Designing a minibinder against a cupin barrel protein

The target is a Cupin 2 conserved barrel domain-containing protein from Flavobacteriaceae.

Target sequence: MIKKEQISSDYSKIELGKLSNLVENIFQTSPDFKIDGKKFIKDKLELTSCEISFNTMESKTAIPFIHKNKENEEVYIGIKGKGQLLLNDNYVDIEKGAIVRVATDTERTIRNNSKNSFTFIVIQAKENAIEGNTTFDGYGIEKKPN

Starting binder sequence: VTAEEFLAAVNDPDPPPSPAVTLSDEPGGPEENARKLDVGRALFVELTRIAAETGVTSSDKFMRAYARLLKKELQ

In silico complex, binder last:
Amino acid sequence: MIKKEQISSDYSKIELGKLSNLVENIFQTSPDFKIDGKKFIKDKLELTSCEISFNTMESKTAIPFIHKNKENEEVYIGIKGKGQLLLNDNYVDIEKGAIVRVATDTERTIRNNSKNSFTFIVIQAKENAIEGNTTFDGYGIEKKPN
Amino acid sequence: VTAEEFLAAVNDPDPPPSPAVTLSDEPGGPEENARKLDVGRALFVELTRIAAETGVTSSDKFMRAYARLLKKELQ
């Protein structure tokens, strides 16, 4: 087994394999991943500003409850297959390459009506945490990359 | 669902199942699908109350217990 997690105060890294094959890769390359079709990485990487989850839903499945968030907006990113969000009584299709933001007070649930598994990423972050142009948070230093 | 059953589901060491329910397109499927979704909604409301009564404040623990008890209810 090759597990190369690098956890430190300076940076942290985990490996999930090829994202387009994430369902297969989660169970085959990382035995520590849960088999519930959802993997949260915030605690593993020690993130402080967002949560990221990697998600799969089997063919013909649905989450049977509707919920909202108190403070966090969510971004859904389709990776493989397709599914539908139900957002305030509106169905929104998600497939490979789709990106959908869901506001905190939006009622949401999700389903996979298709014949194949549906793989997607969800990012949660506190609404309104980003101010200004994010490129300007960076600055150059005089060090040469070698 | 009793508080004891909820706490046992919270503390179960096995990996939790998915909280997603399987739906069917077969004849009779739409009625069974509606039943499953109704069970899932009702269970969510019920376990929210029990979590408050038993002092479970972790969303992760709540959702693990929910998924386990939902699977049991639908079998």
């Amino acid at each position: 087994m090759i597990k190369k997690e690098q956890i430190s105060s300076d940076y942290s890294k985990i490996e999930l394999g090829k994202l387009s094959n994430l369902v297969e890769n989660i169970f085959q390359t990382s035995p520590d991943f849960k088999i519930d079709g959802k993997k949260f990485i915030k605690d593993k990487l020690e993130l402080t500003s967002c949560e990221i989850s990697f998600n799969t839903m089997e063919s013909k499945t649905a989450i049977p409850f509707i919920h909202k968030n108190k403070e966090n907006e969510e971004v859904y990113i389709g990776i493989k297959g397709k599914g539908q969000l139900l957002l305030n009584d509106n169905y929104v299709d998600i497939e490979k390459g789709a990106i959908v933001r869901v506001a905190t007070d939006t009622e949401r649930t999700i389903r996979n009506n298709s014949k194949n598994s549906f793989t997607f990423i969800v990012i949660q972050a506190k609404e309104n945490a980003i101010e200004g142009n994010t490129t300007f948070d960076g600055y150059g230093i005089e060090k040469k990359p070698n | 669902v009793t508080a004891e059953e909820f706490l046992a589901a919270v503390n179960d060491p096995d990996p939790p199942p998915s909280p997603a329910v399987t739906l069917s397109d077969e004849p009779g499927g739409p009625e069974e699908n509606a039943r499953k979704l109704d069970v899932g909604r009702a269970l969510f409301v019920e376990l929210t109350r029990i979590a408050a009564e038993t002092g479970v404040t972790s969303s992760d623990k709540f959702m693990r217990a929910y998924a386990r008890l939902l699977k049991k209810e639908l079998q």

All structures and binding outcomes described here are computational predictions, not measurements.

The first variant carries P16I, in a binder loop, and scores about level with the starting design. The proline only grazes target D36, whereas isoleucine rests against target K34, and binder P19 gains a contact with target I35. The added contacts bring no clear benefit, so the starting design remains the incumbent, the best design so far and the basis for the next change.

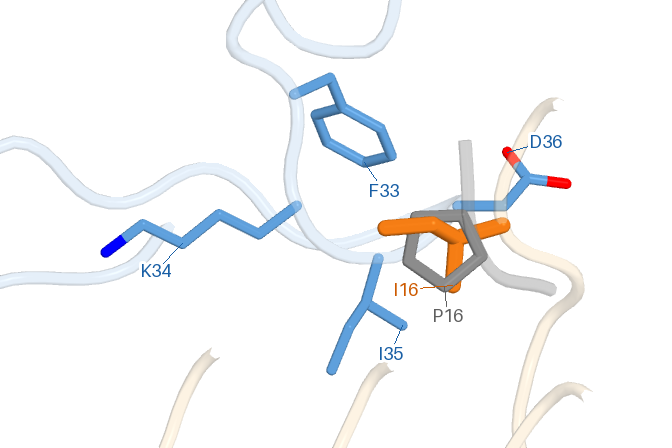
P16I near target F33, K34, I35 and D36, with the old side chain in gray, the new one in orange and target residues in blue. Dashes in these pictures mark polar contacts in a single prediction; the discussion ignores those that don't recur across predictions.

F44M, in the binder's second helix, leaves the predicted stability of the complex essentially unchanged. Both phenylalanine and methionine lie against target F65, which suggests that a flexible nonpolar chain can stand in for an aromatic ring here. The incumbent keeps F44.

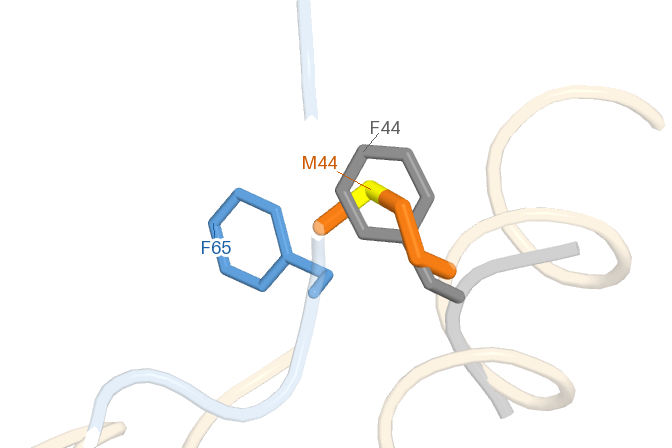
F44M beside target F65.

The loop change D25P is predicted to destabilize the complex. Binder D25 forms a salt bridge with target K60, while proline has no charge to offer the lysine and makes no lasting contact with the target. Loss of the charge pair is the likely cause, and D25 stays.

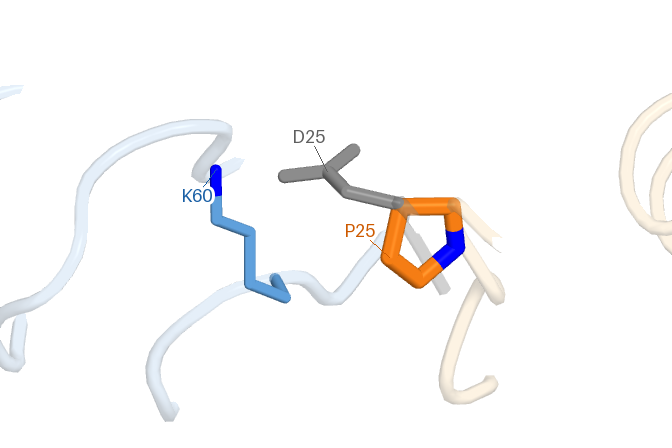
D25P and target K60.

A20L, in the same loop, scores above the incumbent. Alanine barely reaches target M57, T61, A62 and I63, but leucine settles against T61 and I63. The binder shifts, and its L23 gains packing against target K60, T61 and N113. The larger nonpolar side chain probably covers surface that a methyl group leaves open and helps seat the loop. This variant becomes the incumbent.

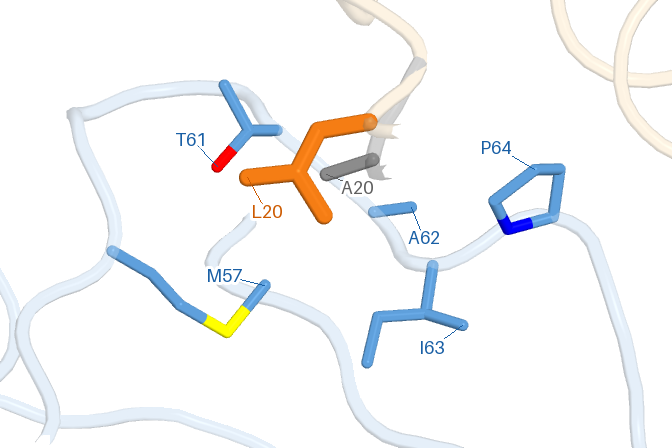
A20L among target M57, T61, A62, I63 and P64.

Shortening a nearby loop side chain with L23V gives a variant that scores below the incumbent. Valine preserves the backbone hydrogen bond to target K60 and the packing against K60 and T61, but loses leucine's contacts with target A62 and N113. Its shorter reach seems to cost more than is recovered when binder L20 meets target M57 and binder V21 meets target A62. L23 is retained.

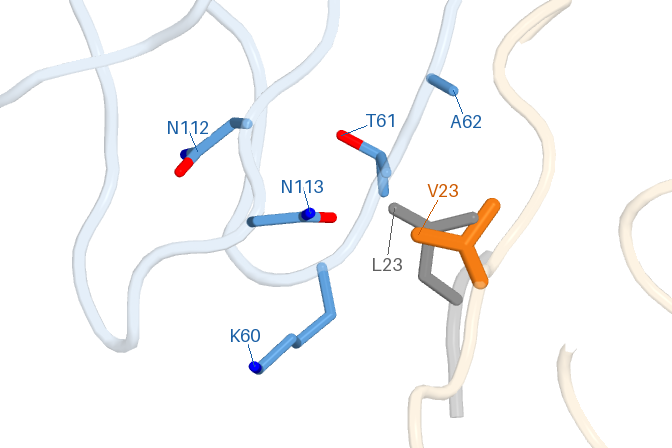
L23V with target K60, T61, A62 and N113.

With D25T, the complex is predicted to be less stable. Threonine trades the salt bridge for hydrogen bonds to the backbone of target K60 and packing along K60 to A62. The binder moves, picking up contacts with target F27, D36 and F40, but its V21 and L23 lose their backbone hydrogen bonds to target A62 and K60, and its L20 leaves target T61. The new contacts apparently cannot replace the original charge pair and backbone pairing, and the change is dropped.

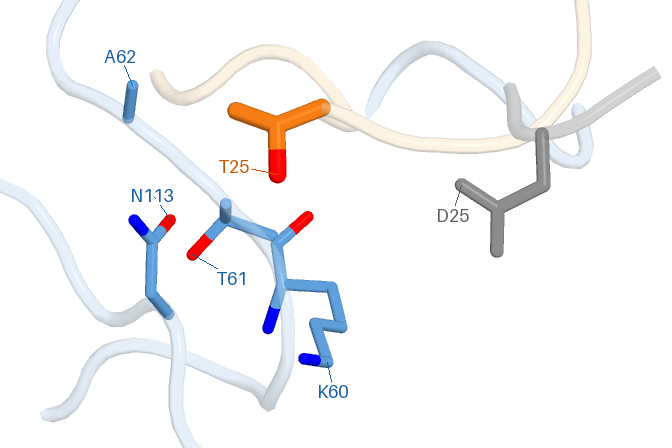
D25T near target K60, T61, A62 and N113, with the old binder laid onto the new pose.

M63F, in the third helix, scores on a par with the incumbent. Either side chain touches target F33 and F65, and binder R64 gains a contact with F33 in the variant. Methionine appears to serve this aromatic patch as well as a ring does, and it stays in place.

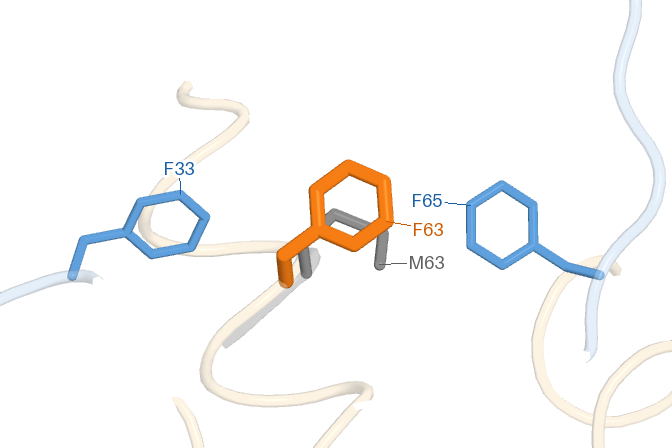
M63F next to target F33 and F65.

Further along that helix, Y66M is predicted to destabilize the complex greatly. Tyrosine lies against target P64 and F65, which methionine only brushes. The binder repositions, and its L23 loses target N113, although its L20 and V21 gain some packing. A broad, rigid ring plausibly fits against the target's proline and phenylalanine in a way that a thin chain cannot. The incumbent keeps Y66.

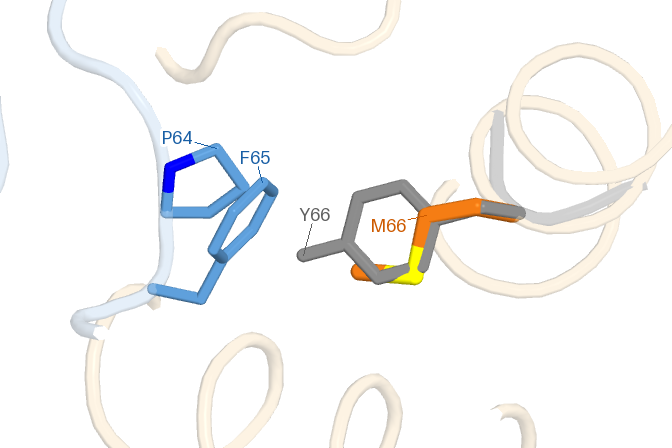
Y66M by target P64 and F65, with the old binder superimposed on the new pose.

Back in the loop, L23A scores far below the incumbent. Alanine keeps the backbone hydrogen bond and packing with target K60 but gives up target T61, A62 and N113. The binder also shifts, and its R41 parts from target I66. As with valine, the likely problem is too little side chain to span this surface, and the change is discarded.

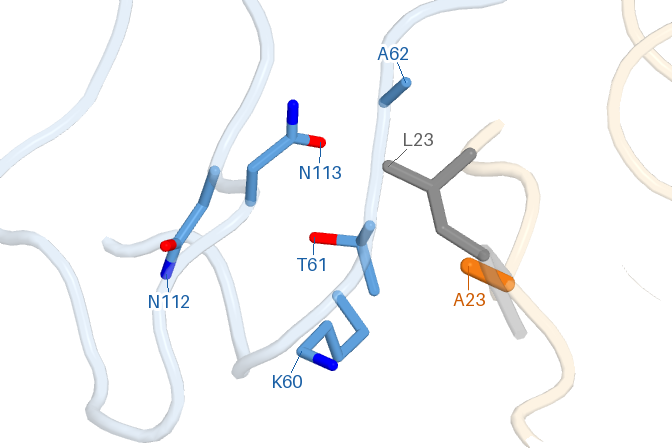
L23A with target K60, T61, A62 and N113.

R41N, in the second helix, is predicted to stabilize the complex. Both residues make a backbone hydrogen bond with target P64. Arginine leans on target I66, whereas asparagine hydrogen bonds to the backbone of I66 and sits against target F65. The binder adjusts its position, and its L23 loses target N113. A short amide may suit this site because it can satisfy an exposed backbone group at close range. The new incumbent carries A20L and R41N.

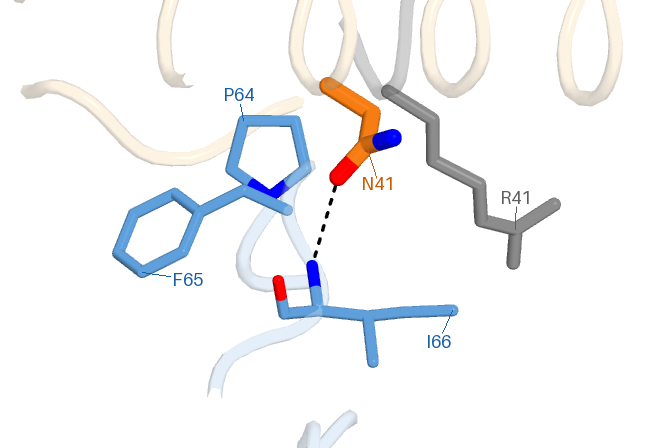
R41N alongside target P64, F65 and I66.

Repeated in this new background, L23A scores below the incumbent. The backbone hydrogen bond to target K60 survives, but packing against target K60, T61 and A62 disappears, and a new contact between binder V21 and target A62 does not make up the difference. Leucine is kept, and its value evidently extends beyond target N113, a contact this incumbent already lacks.

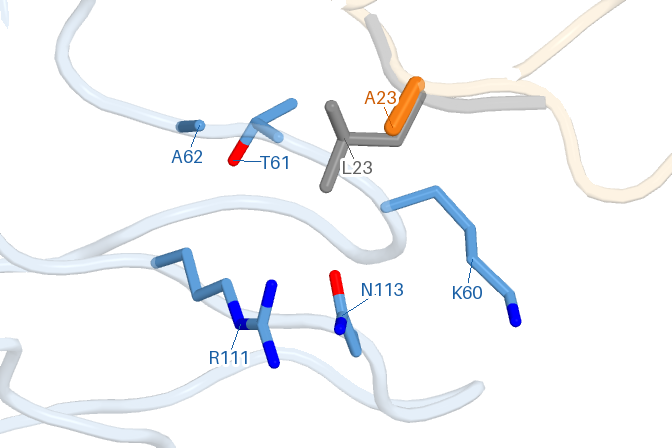
L23A near target K60, T61, A62, R111 and N113.

The loop change L20V makes no appreciable difference to predicted stability. Leucine covers target M57, T61 and I63, while valine covers T61 and A62, and binder L23 regains target N113. The position seems to accept either branched nonpolar side chain. L20 remains in the incumbent.

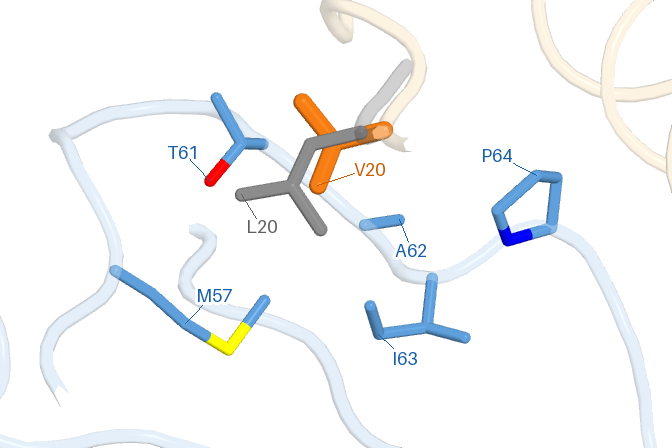
L20V among target M57, T61, A62, I63 and P64.

At the neighboring position, P19I scores above the incumbent. Proline rests against target D36. Isoleucine keeps that contact, adds target I35 and I63, and forms a backbone hydrogen bond with I35. Binder S18 also bonds to the backbone of target I35, and binder R64 forms a salt bridge with target D32. Replacing proline frees a backbone NH and relaxes the chain's geometry, which may let the loop pair with the target while burying a nonpolar side chain. P19I joins A20L and R41N in the incumbent.

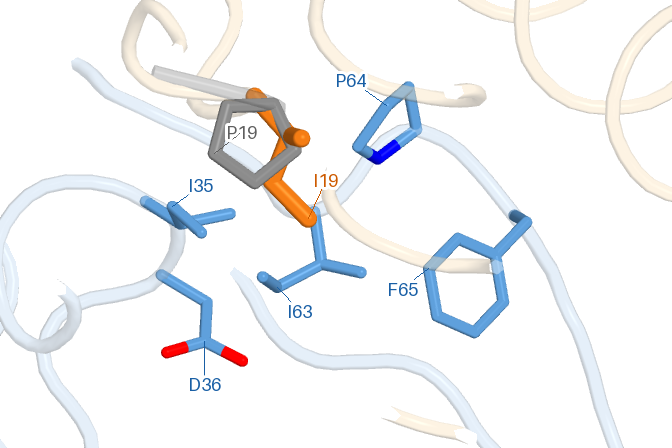
P19I with target I35, D36, I63, P64 and F65.

S18N, one residue earlier in the loop, is predicted to destabilize the complex. Serine hydrogen bonds to the backbone of target I35, but asparagine bonds to that of target K34 instead, and the salt bridge between binder R64 and target D32 is lost. The short hydroxyl may be better matched to the spacing here, and S18 is retained.

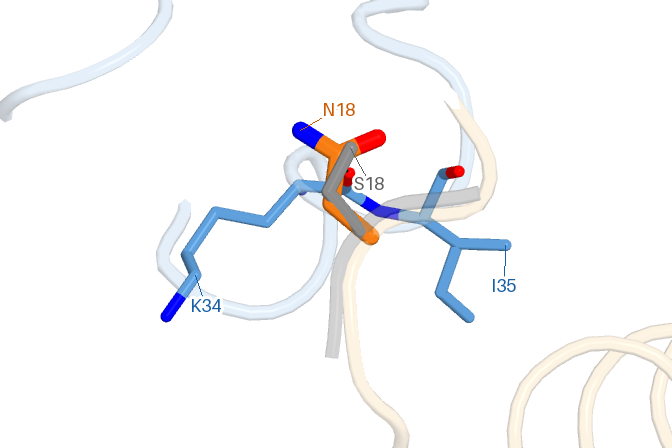
S18N beside target K34 and I35.

The variant carrying G40E, in the second helix, scores far below the incumbent. Glycine lies just within reach of target P64 and F65. With glutamate, the binder cannot be placed reliably on the target, so there are no new contacts to interpret. One reasonable inference is that a long, charged side chain has no room where the helix approaches this nonpolar patch. Glycine stays.

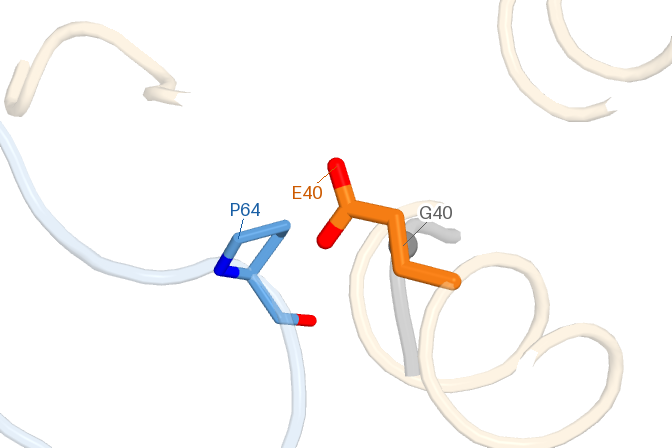
G40E and target P64.

In the loop, I19L scores about the same as the incumbent. Leucine loses isoleucine's contact with target I63 but preserves the backbone hydrogen bond to target I35 and the packing against I35 and D36, while binder M63 gains a contact with target F65. These shared features probably matter more than where the side chain branches. The incumbent is unchanged.

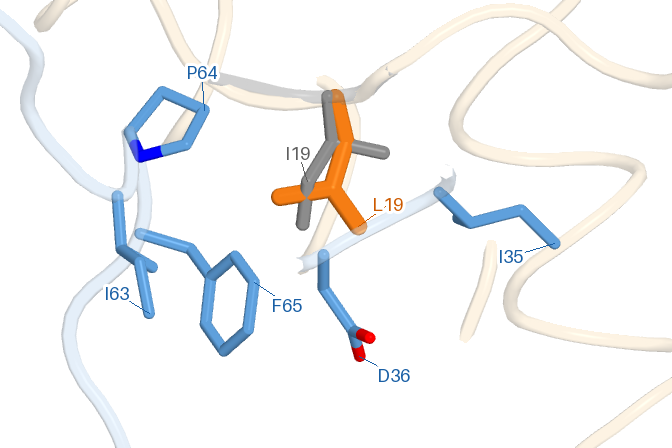
I19L with target I35, D36, I63, P64 and F65.

Reversing a loop charge with D25K is predicted to destabilize the complex. In place of the salt bridge, a positive lysine now lies close to the equally positive target K60. Repulsion may contribute, but proline, threonine and lysine all score below aspartate, which points to the missing negative charge as the common cause. D25 is kept.

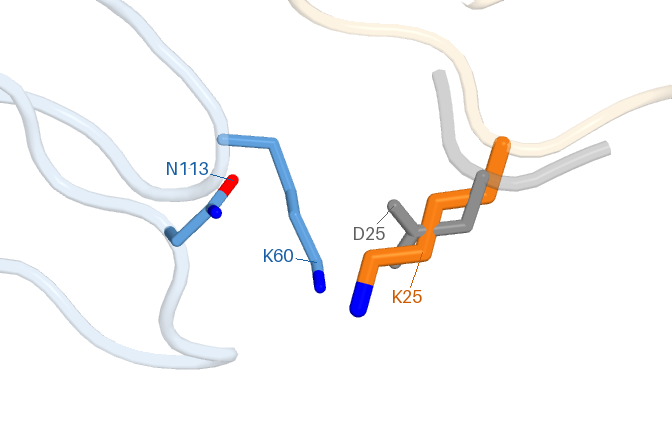
D25K near target K60 and N113.

P17W, also in the loop, scores far below the incumbent and is not adopted. Neither residue makes much contact: proline skims target I35, and tryptophan skims target D36. Nearby, however, binder S18 and I19 lose their hydrogen bonds to the backbone of target I35, and I19 no longer packs against it, although binder M63 gains target F65. The effect seems indirect, with proline's rigidity perhaps holding its neighbors in position, or tryptophan's bulk displacing them.

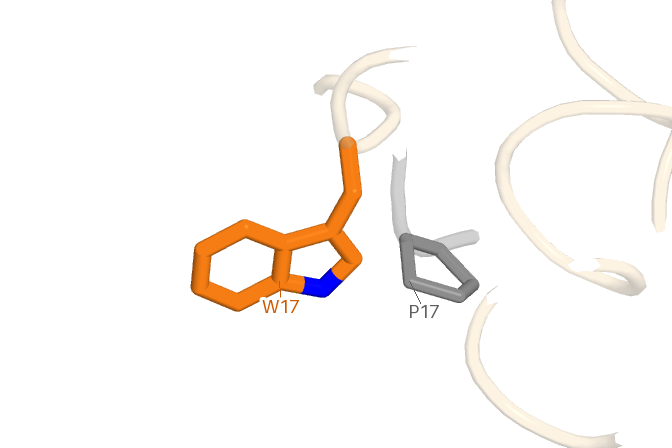
P17W, with no target residue close enough to be drawn.

The best design overall combines P19I, A20L and R41N. It scores far above the starting design, and its interface is predicted with confidence.

Final binder sequence: VTAEEFLAAVNDPDPPPSILVTLSDEPGGPEENARKLDVGNALFVELTRIAAETGVTSSDKFMRAYARLLKKELQ

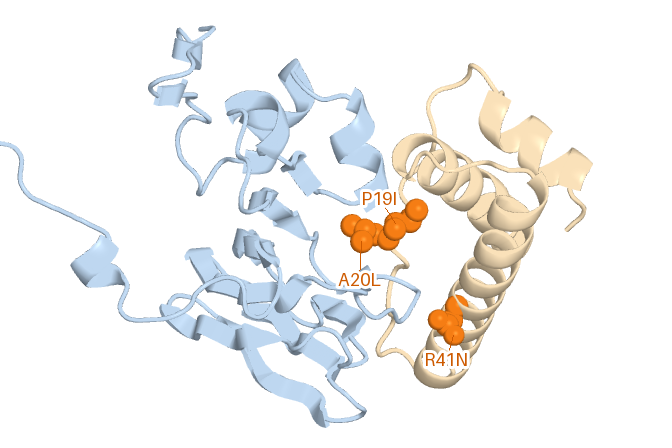
The final complex, with the target in pale blue, the binder in pale orange and the side chains changed by P19I, A20L and R41N as orange spheres.

Against this target, the predictions favor a binder loop that pairs with the target's backbone and covers the adjacent surface with branched nonpolar side chains. Binder I19, V21 and L23 make backbone hydrogen bonds to target I35, A62 and K60, respectively. Position 19 takes isoleucine or leucine, position 20 takes leucine or valine, and position 23 prefers the full reach of leucine. Around this stretch, the favored residues are proline at 17, serine at 18 to bond with the backbone of target I35, and aspartate at 25 opposite target K60.

On the helices, the predictions favor a close fit around target P64 and F65. Binder L37, F44 and Y66 supply the packing, with tyrosine strongly preferred to methionine at 66, while positions 44 and 63 accept either phenylalanine or methionine. Asparagine at 41 adds a hydrogen bond to the backbone of target I66, and binder R64 pairs with target D32, though no variant tests R64 directly. The changes to avoid are those predicted to weaken binding: shrinking L23, removing the negative charge at 25, lengthening S18 to asparagine, losing the ring at 66, or placing tryptophan at 17 or glutamate at 40.